# Substitutions in a minibinder against a Hyphomicrobium oxidase-family protein

The target was a pyridoxamine 5'-phosphate oxidase family protein from Hyphomicrobium sp., possibly one domain of it. The site ran along a helical stretch carrying acidic D97 and E98 and nonpolar L101 and F104, then continued past K111 to H116 and P118. All structures and binding effects described here were computed, and none was measured.

Target sequence: MEEALRAKILDLLSSQHLMTLATIRPDGYPQATTVNYINDGLTVYFATDAASQKVANITLNNKVSIAITSQTEDFYRLSGLSMSGVARRILEKHIADEIVLRLFSTLPQSKRYVPHDPERLAVYLITPVAMALVDYASGFGKRCLVEL

Starting binder: GDDFFDFFDFDDDDDDDYLEFMIYLLKKAIDMLKKAMEKGPKNKDKVKKYKKMIKNFMKDLHEEFGIDDDELEELRKFLENQ

Computed backbone of the complex, before any changes:
């Protein structure tokens, strides 16, 4: 991956807090939900209710997709990232607890989902497989593709 | 089917759930700080990180719920002894 492209992807990932997460239902239809996330490099982390449909979907099919967009009303400054990845549940309690602390330490309080039972949180990481970046600032909706 | 999207449920749940979750996060950060301090000086980056998280959570409790500095210090001491 070119260094400039990597930097743009990382800038977008680190500047946003919300992603659309696509998972595959047992009946084959996609489910799309908005979740809070954090990143370390290209690795994305999120937490969700362990009883949610997302968890059931990922348990049967760990192939996921995410979409992240820049938060701007100026369409000529829009950038967007689509990422295909593999989701893995983090079962190591001390690692999962640290991710939960990081997720909720950066979330604006007025924008957060508050779990009724925080011990029921399921924590995931997403390892990217492929990405597409669209960045209107560097060209006429130029789409940059990356296979990993 | 009962396929639910469990995101941004703007349910009118009371402020006690939010307060309890904030206290849960504060306790977890305190526990992580204790563990990092027990492992000695090689964990100084983790210690700094958890101290900052604790400071930020206590600031949020003050701003959102009006809990003053004396009450926050009592809460912190209580959670340290759990």
């Amino acid at each position: 991956m070119e260094e400039a492209l990597r930097a743009k992807i990382l800038d977008l990932l680190s500047s946003q807090h919300l992603m659309t997460l696509a998972t595959i239902r047992p009946d084959g239809y996609p489910q799309a939900t908005t979740v809070n996330y954090i990143n370390d490099g290209l690795t994305v982390y999120f937490a969700t209710d362990a009883a949610s449909q997302k968890v059931a979907n990922i348990t049967l099919n760990n192939k996921v997709s995410i979409a992240i967009t820049s938060q701007t009303e100026d369409f000529y400054r829009l950038s967007g990232l689509s990422m295909s990845g593999v989701a893995r549940r983090i079962l190591e309690k001390h690692i999962a607890d640290e991710i939960v602390l990081r997720l909720f330490s950066t979330l604006p309080q007025s924008k957060r989902y508050v779990p009724h039972d925080p011990e029921r949180l399921a924590v995931y990481l997403i390892t990217p497989v492929a990405m597409a970046l669209v960045d209107y600032a560097s060209g006429f909706g130029k789409r940059c593709l990356v296979e990993l | 089917g009962d396929d639910f999207f469990d995101f941004f449920d703007f349910d009118d749940d009371d402020d006690d759930d939010y307060l309890e979750f904030m206290i849960y996060l504060l306790k977890k950060a305190i526990d992580m700080l204790k563990k990092a301090m027990e492992k000695g000086p090689k964990n100084k980056d983790k210690v700094k990180k958890y101290k900052k998280m604790i400071k930020n959570f206590m600031k949020d409790l003050h701003e959102e719920f009006g809990i003053d500095d004396d009450e926050l210090e009592e809460l912190r001491k209580f959670l340290e002894n759990q």

The binder had 82 residues and faced the site with helices 2 and 3. All substitutions were in the binder, and residues numbered above 82 belong to the target. Each mutant was compared with the parent sequence, meaning the best design up to that point.

## 1. D3S+D6S

In binder helix 1, D3 had no lasting target contact, while D6 formed a salt bridge with target K54. Status of D3S+D6S: predicted affinity diminished versus the parent sequence. Neither serine engaged the target, and the pose shifted. Losing the salt bridge may have mattered, though D6S was not tested alone.

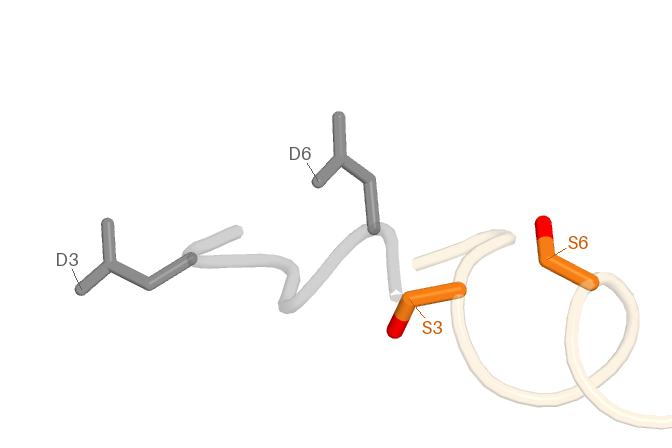
D3S+D6S with the old binder overlaid on the new pose, old side chains gray and new ones orange; target residues, blue in close-ups, were too distant to draw. Only one of the repeated predictions is pictured each time, with dashes for its possible hydrogen bonds; only those that persist from model to model count as bonds in the text.

## 2. K28T

K28, in helix 2, lay against target D97 and L101 and formed a salt bridge with D97, but also sat near positively charged K93. When K28T was applied, predicted binding strengthened, and the mutant became the parent sequence. T28 kept the packing, and in a shifted pose binder Y24 hydrogen-bonded to D97. Relief of repulsion from K93 may have outweighed the loss of salt bridges here and at binder K49.

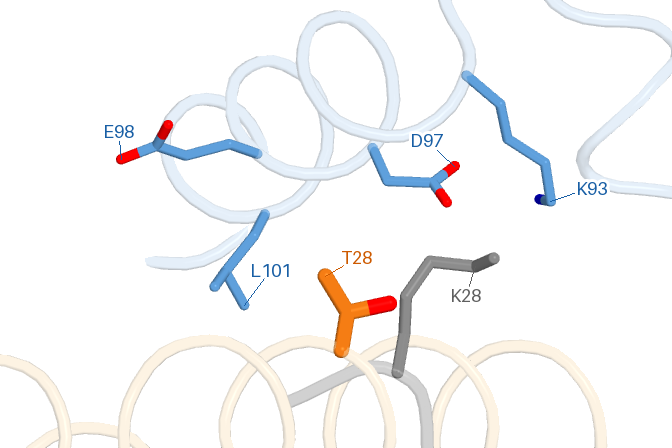
K28T with target K93, D97, E98 and L101.

## 3. M22I+L25F

In helix 2, M22 had no persistent contact, and L25 rested on target L101 and F104. As for M22I+L25F, the binder ended up with weaker predicted binding. I22 stayed clear of the target. F25 reached D97, V100, L101 and P118 but left F104, while binder F21 lost V100 and P118. The larger ring may have displaced its neighbor, although M22I could also have contributed.

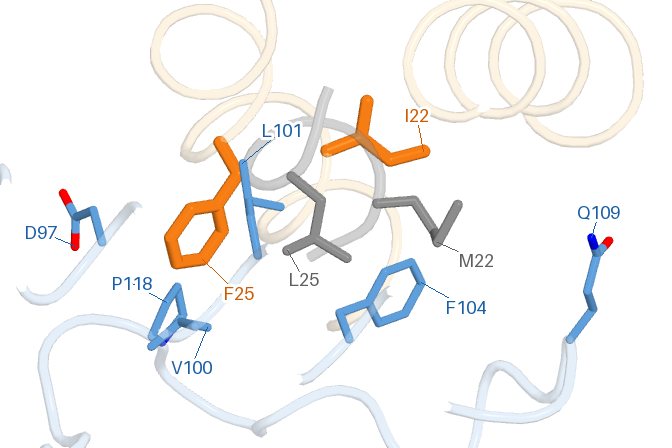
M22I+L25F with target D97, V100, L101, F104, Q109 and P118.

## 4. Y18Q

Y18, early in helix 2, packed against target V114. Status of Y18Q: computed affinity fell below that of the parent sequence. Q18 only grazed K111, R112 and Y113, so the glutamine apparently gave up the ring's packing without finding a firm partner.

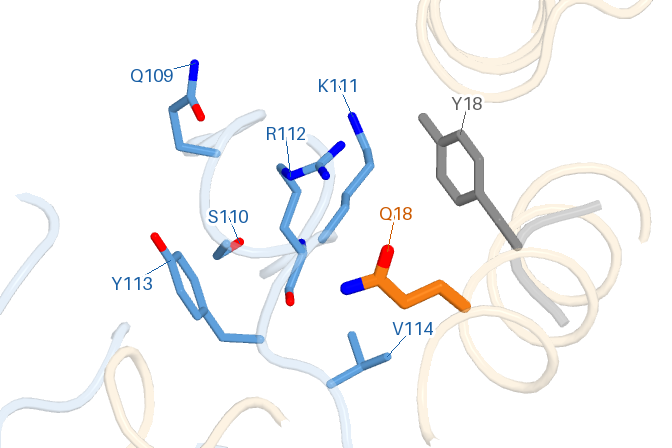
Y18Q with target residues Q109 through V114.

## 5. L25P

L25 sat in the middle of helix 2, against target L101 and F104. When L25P was applied, predicted binding weakened sharply, and no reliable pose emerged. Proline lacks the backbone NH needed for helical hydrogen bonding, so it probably distorted the helix as well as removing the leucine's packing.

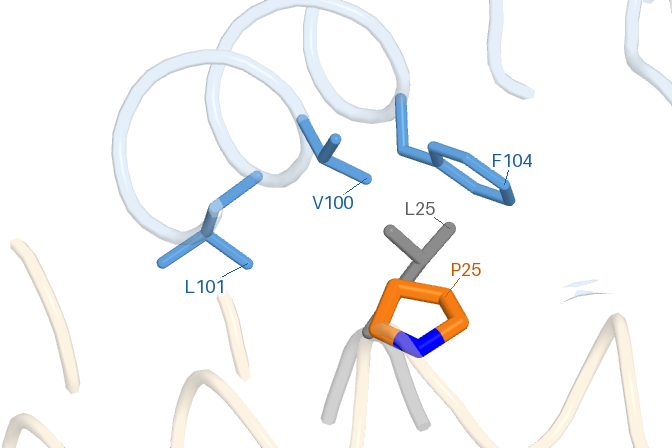
L25P with target V100, L101 and F104.

## 6. F21L+Y50F

F21 in helix 2 touched target V100, F104, V114, P115 and P118. Y50 in helix 3 hydrogen-bonded to E98 and packed on L101. As for F21L+Y50F, the binder was predicted to bind far worse. L21 covered only F104, H116 and P118, and F50, lacking the hydroxyl, just brushed E98. Either the reduced packing or the lost hydrogen bond could have been responsible.

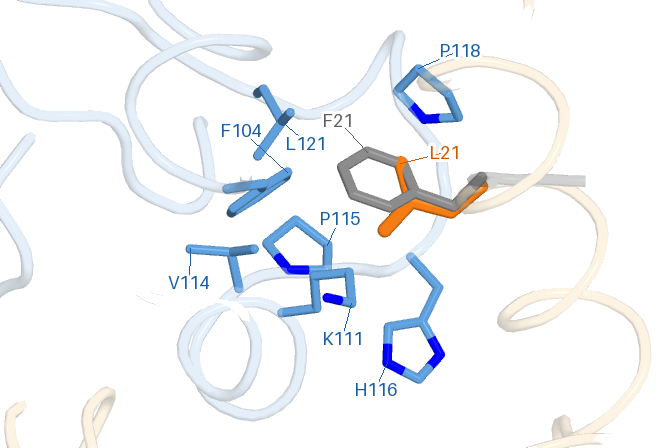
F21L with nearby target residues, including F104, H116 and P118.

## 7. Y24K

Y24 in helix 2 hydrogen-bonded to target D97 and lay against D97, V100 and P118. Status of Y24K: modelled affinity dropped relative to the parent sequence. K24 made only glancing contact with P118 and formed no salt bridge with D97. A flexible chain seemed a poor replacement for the ring's broad surface.

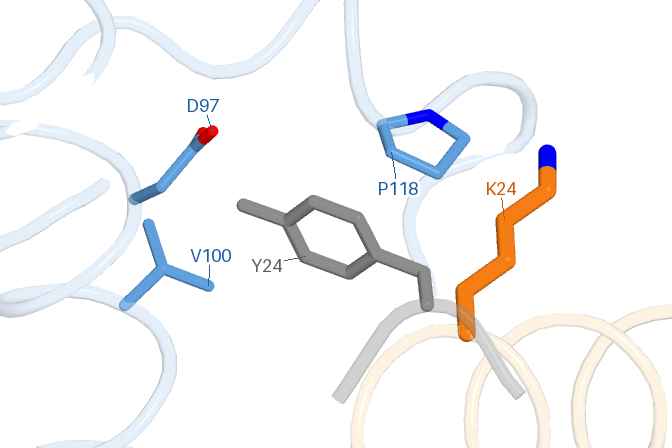
Y24K with target D97, V100 and P118.

## 8. D17T

D17, near the start of helix 2, packed against target H116 and hydrogen-bonded to it. When D17T was applied, predicted binding stayed about the same, and the parent sequence was kept. T17 still touched H116, and binder F7 picked up Y113. The hydrogen bond was apparently dispensable here, or the new contact offset its loss.

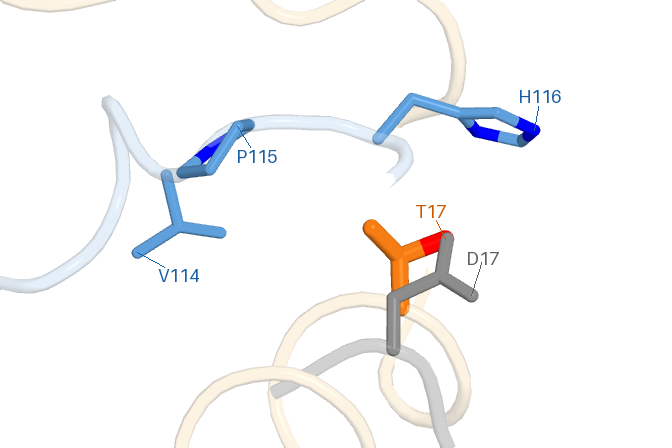
D17T with target V114, P115 and H116.

## 9. A29I

A29 in helix 2 rested on target L101. As for A29I, the binder was expected to bind about as well as before, and the substitution was not carried forward. I29 still met L101, but the pose moved. Binder M32 gained L101 and D15 formed a salt bridge with R112, while F21 lost V114 and P118. The added bulk seemed only to trade contacts.

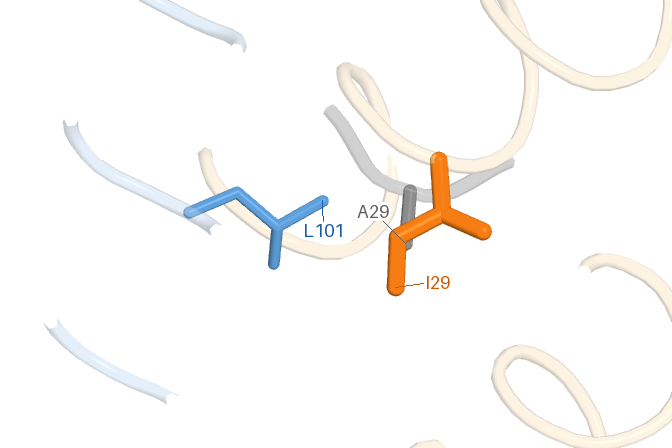
A29I with target L101.

## 10. K35Y+D60Q

K35 in helix 2 skimmed target H94, and D60 in helix 3 packed on Q109. Status of K35Y+D60Q: predicted affinity improved, giving a new parent sequence. Y35 settled against H94 and binder M32 gained H94, D97 and L101, although Y24 lost D97. Q60 only brushed Q109. Better packing around the histidine was a plausible cause, but neither substitution was isolated.

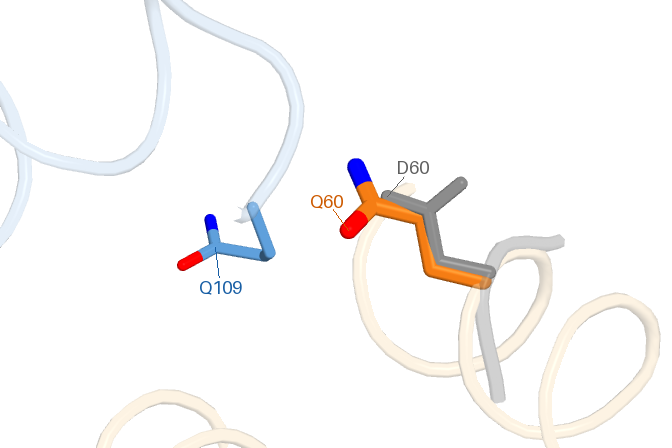
D60Q with target Q109.

## 11. Y18K+K49R

Y18 now lay against target K111 and V114, and K49 in helix 3 formed a salt bridge with E98. When Y18K+K49R was applied, computed binding weakened greatly. K18 hardly reached K111, R112 or V114, R49 held no target contact, and binder Y35 left H94. Placing a lysine beside basic target residues and losing the salt bridge may both have hurt.

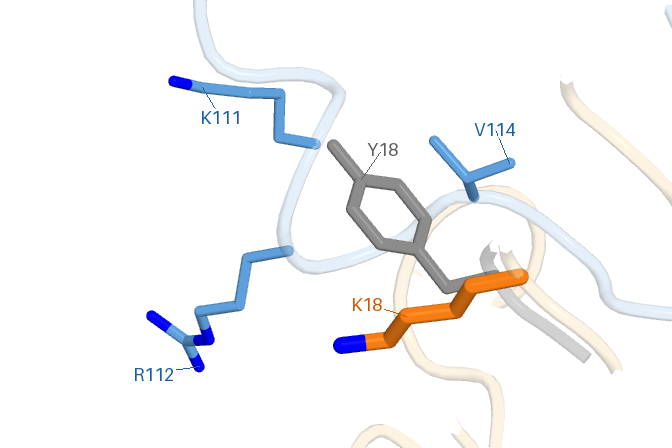
Y18K with target K111, R112 and V114, the old binder overlaid on the new pose.

## 12. Y18E+M53Y

Y18 packed on target K111 and V114, and M53 in helix 3 touched L101. As for Y18E+M53Y, the binder ended up with better predicted binding, and this became the parent sequence.

E18 lay against K111 and H116, while Y53 hydrogen-bonded to E98 and covered L101, R102 and S105. The pose shifted, with binder F21 exchanging V114 and P115 for K111, H116 and L121. An acid near K111 and a ring spanning the target helix both made chemical sense, but their contributions could not be separated.

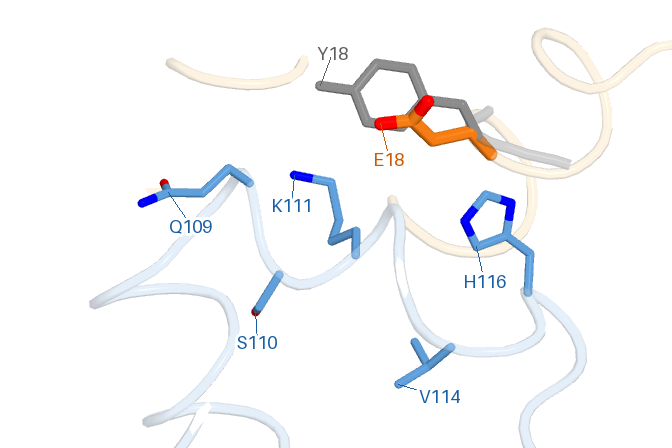
Y18E with target Q109, S110, K111, V114 and H116.

## 13. Y24T+T28Y

In helix 2, Y24 packed on target P118, and T28 on D97 and L101. Status of Y24T+T28Y: predicted affinity fell far below that of the parent sequence. T24 still touched P118, and Y28 added P118 and a hydrogen bond to E119 to the existing packing. These contacts did not explain the loss.

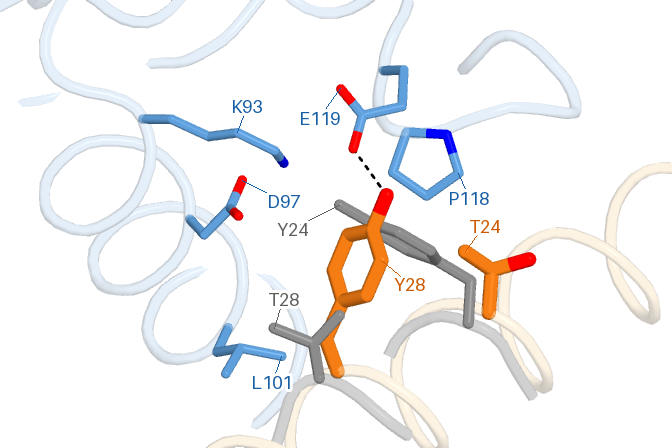
Y24T+T28Y with target K93, D97, L101, P118 and E119.

## 14. E18D+Y50F

E18 touched target K111 and H116, and Y50 both packed on E98 and hydrogen-bonded to it. When E18D+Y50F was applied, modelled binding weakened. The shorter D18 hydrogen-bonded to H116 but no longer reached K111, F50 kept only the packing, and binder F21 lost P118. Both pairs containing Y50F had fared worse, suggesting a role for the hydroxyl without proving it.

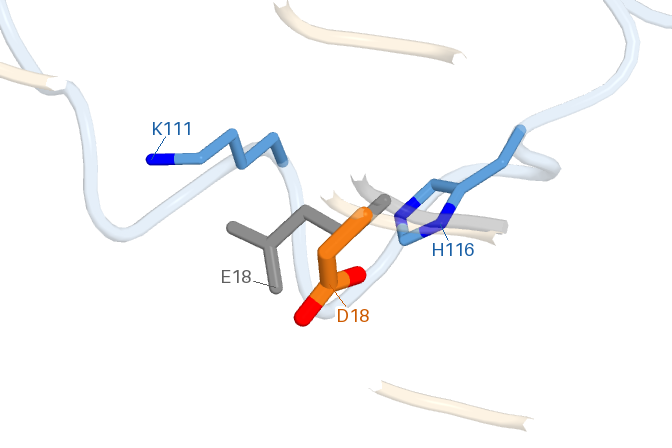
E18D with target K111 and H116.

## 15. M22L

M22 in helix 2 now packed against target K111. As for M22L, the binder was predicted to bind better, and the mutant became the parent sequence. L22 had no lasting target contact, but binder N56 gained a hydrogen bond to the S105 backbone. The benefit may have been indirect, perhaps through how the binder's helices sat together.

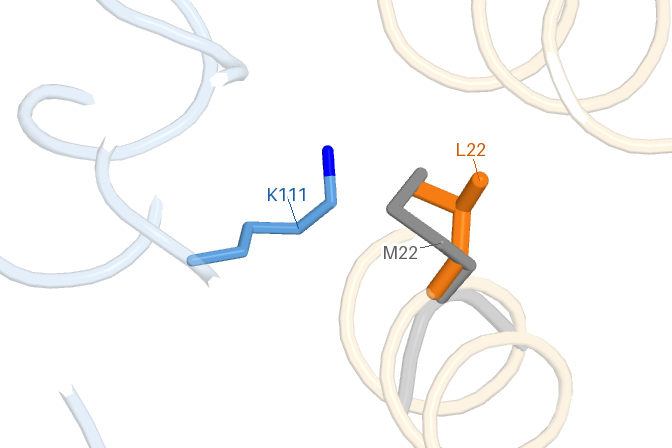
M22L with target K111.

## 16. D17I

D17 rested against target H116. Status of D17I: computed affinity dropped steeply from that of the parent sequence. I17 only skimmed V114, P115 and H116. The pose shifted, with binder E18 and F21 both losing H116 and F21 also losing K111. Since threonine had been tolerated in an earlier parent, the trouble was more likely isoleucine's larger, nonpolar side chain than the missing charge.

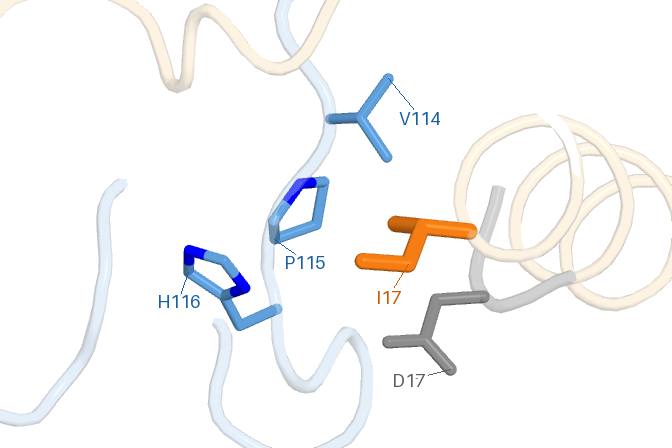
D17I with target V114, P115 and H116.

## 17. A29L

A29 still sat against target L101. When A29L was applied, predicted binding weakened severely, leaving no dependable pose. Crowding was possible, but the equally large isoleucine had been tolerated earlier. Side-chain shape, or the intervening substitutions such as nearby M53Y, may therefore have mattered more than size alone.

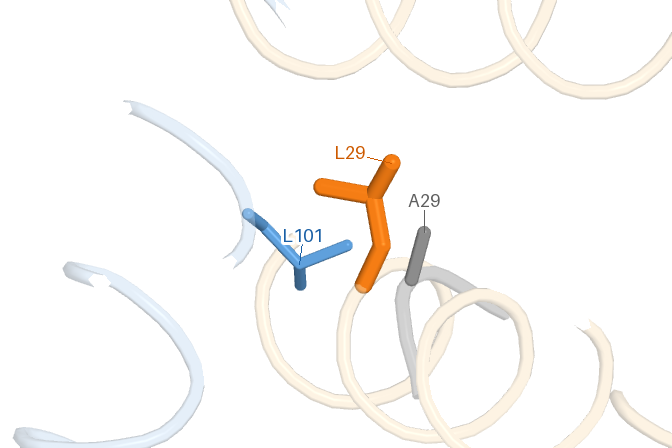
A29L with target L101.

## 18. L25F+F57Y

L25 in helix 2 and F57 in helix 3 both packed on target L101 and F104, with F57 also touching S105. As for L25F+F57Y, the binder ended up with far weaker predicted binding, and it could not be placed with confidence. Extra bulk and a new hydroxyl may have disrupted this nonpolar patch. L25F had appeared in a weaker mutant before, but neither substitution was tested alone.

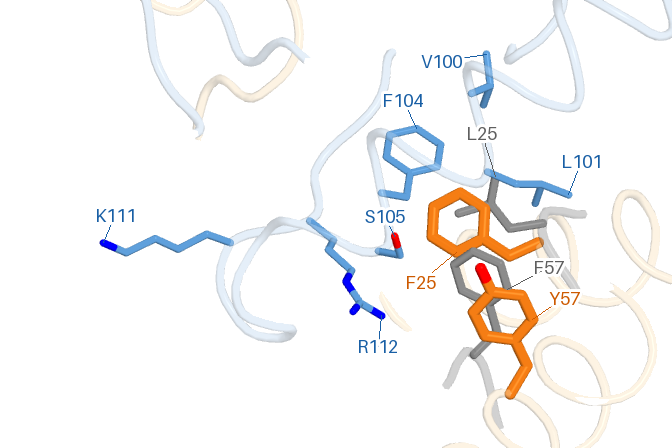
L25F+F57Y with target V100, L101, F104, S105, K111 and R112.

## The final design

The best design came from mutant 15 and carried Y18E+M22L+K28T+K35Y+M53Y+D60Q. Its predicted binding was far better than that of the starting binder, and its interface was modelled with confidence.

Final binder: GDDFFDFFDFDDDDDDDELEFLIYLLKTAIDMLKYAMEKGPKNKDKVKKYKKYIKNFMKQLHEEFGIDDDELEELRKFLENQ

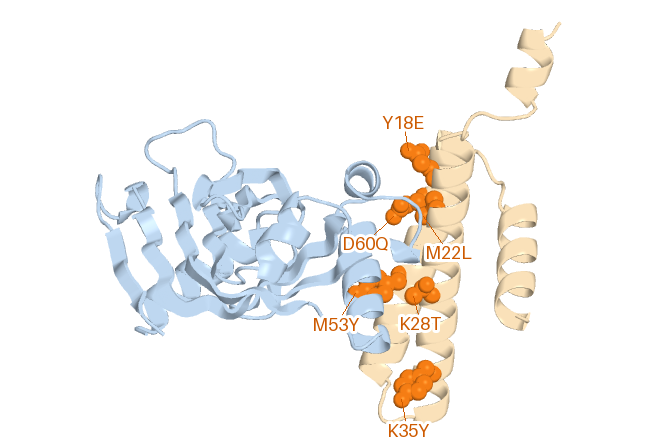
The final complex, with the target pale blue, the binder pale orange and side chains differing from the start as orange spheres.

## What the predictions favored

The predictions favored a closely fitted nonpolar center: binder L25 and F57 on target L101 and F104, with small A29 and compact, uncharged T28 alongside. Aromatic rings surrounded it, with F21 between F104, K111, H116, P118 and L121, Y24 on P118, and Y53 across L101, R102 and S105. Binder M32 and Y35 covered H94, and leucine was preferred to methionine at 22 despite making no lasting contact.

The edges suited polar side chains. Binder K49 and the Y50 hydroxyl paired with target E98, while N56 and Q60 hydrogen-bonded to the backbone at S105 and F104. Q60 and E64 engaged K111, and H116 was met by E18 and a small polar residue at 17.

The predictions argued against proline at 25, leucine at 29, isoleucine at 17, glutamine at 18 and lysine at 24 or 28. Phenylalanine at 25 or 50, leucine at 21, tyrosine at 28 or 57 and lysine at 18 also looked unfavorable, though each was tested only alongside another substitution.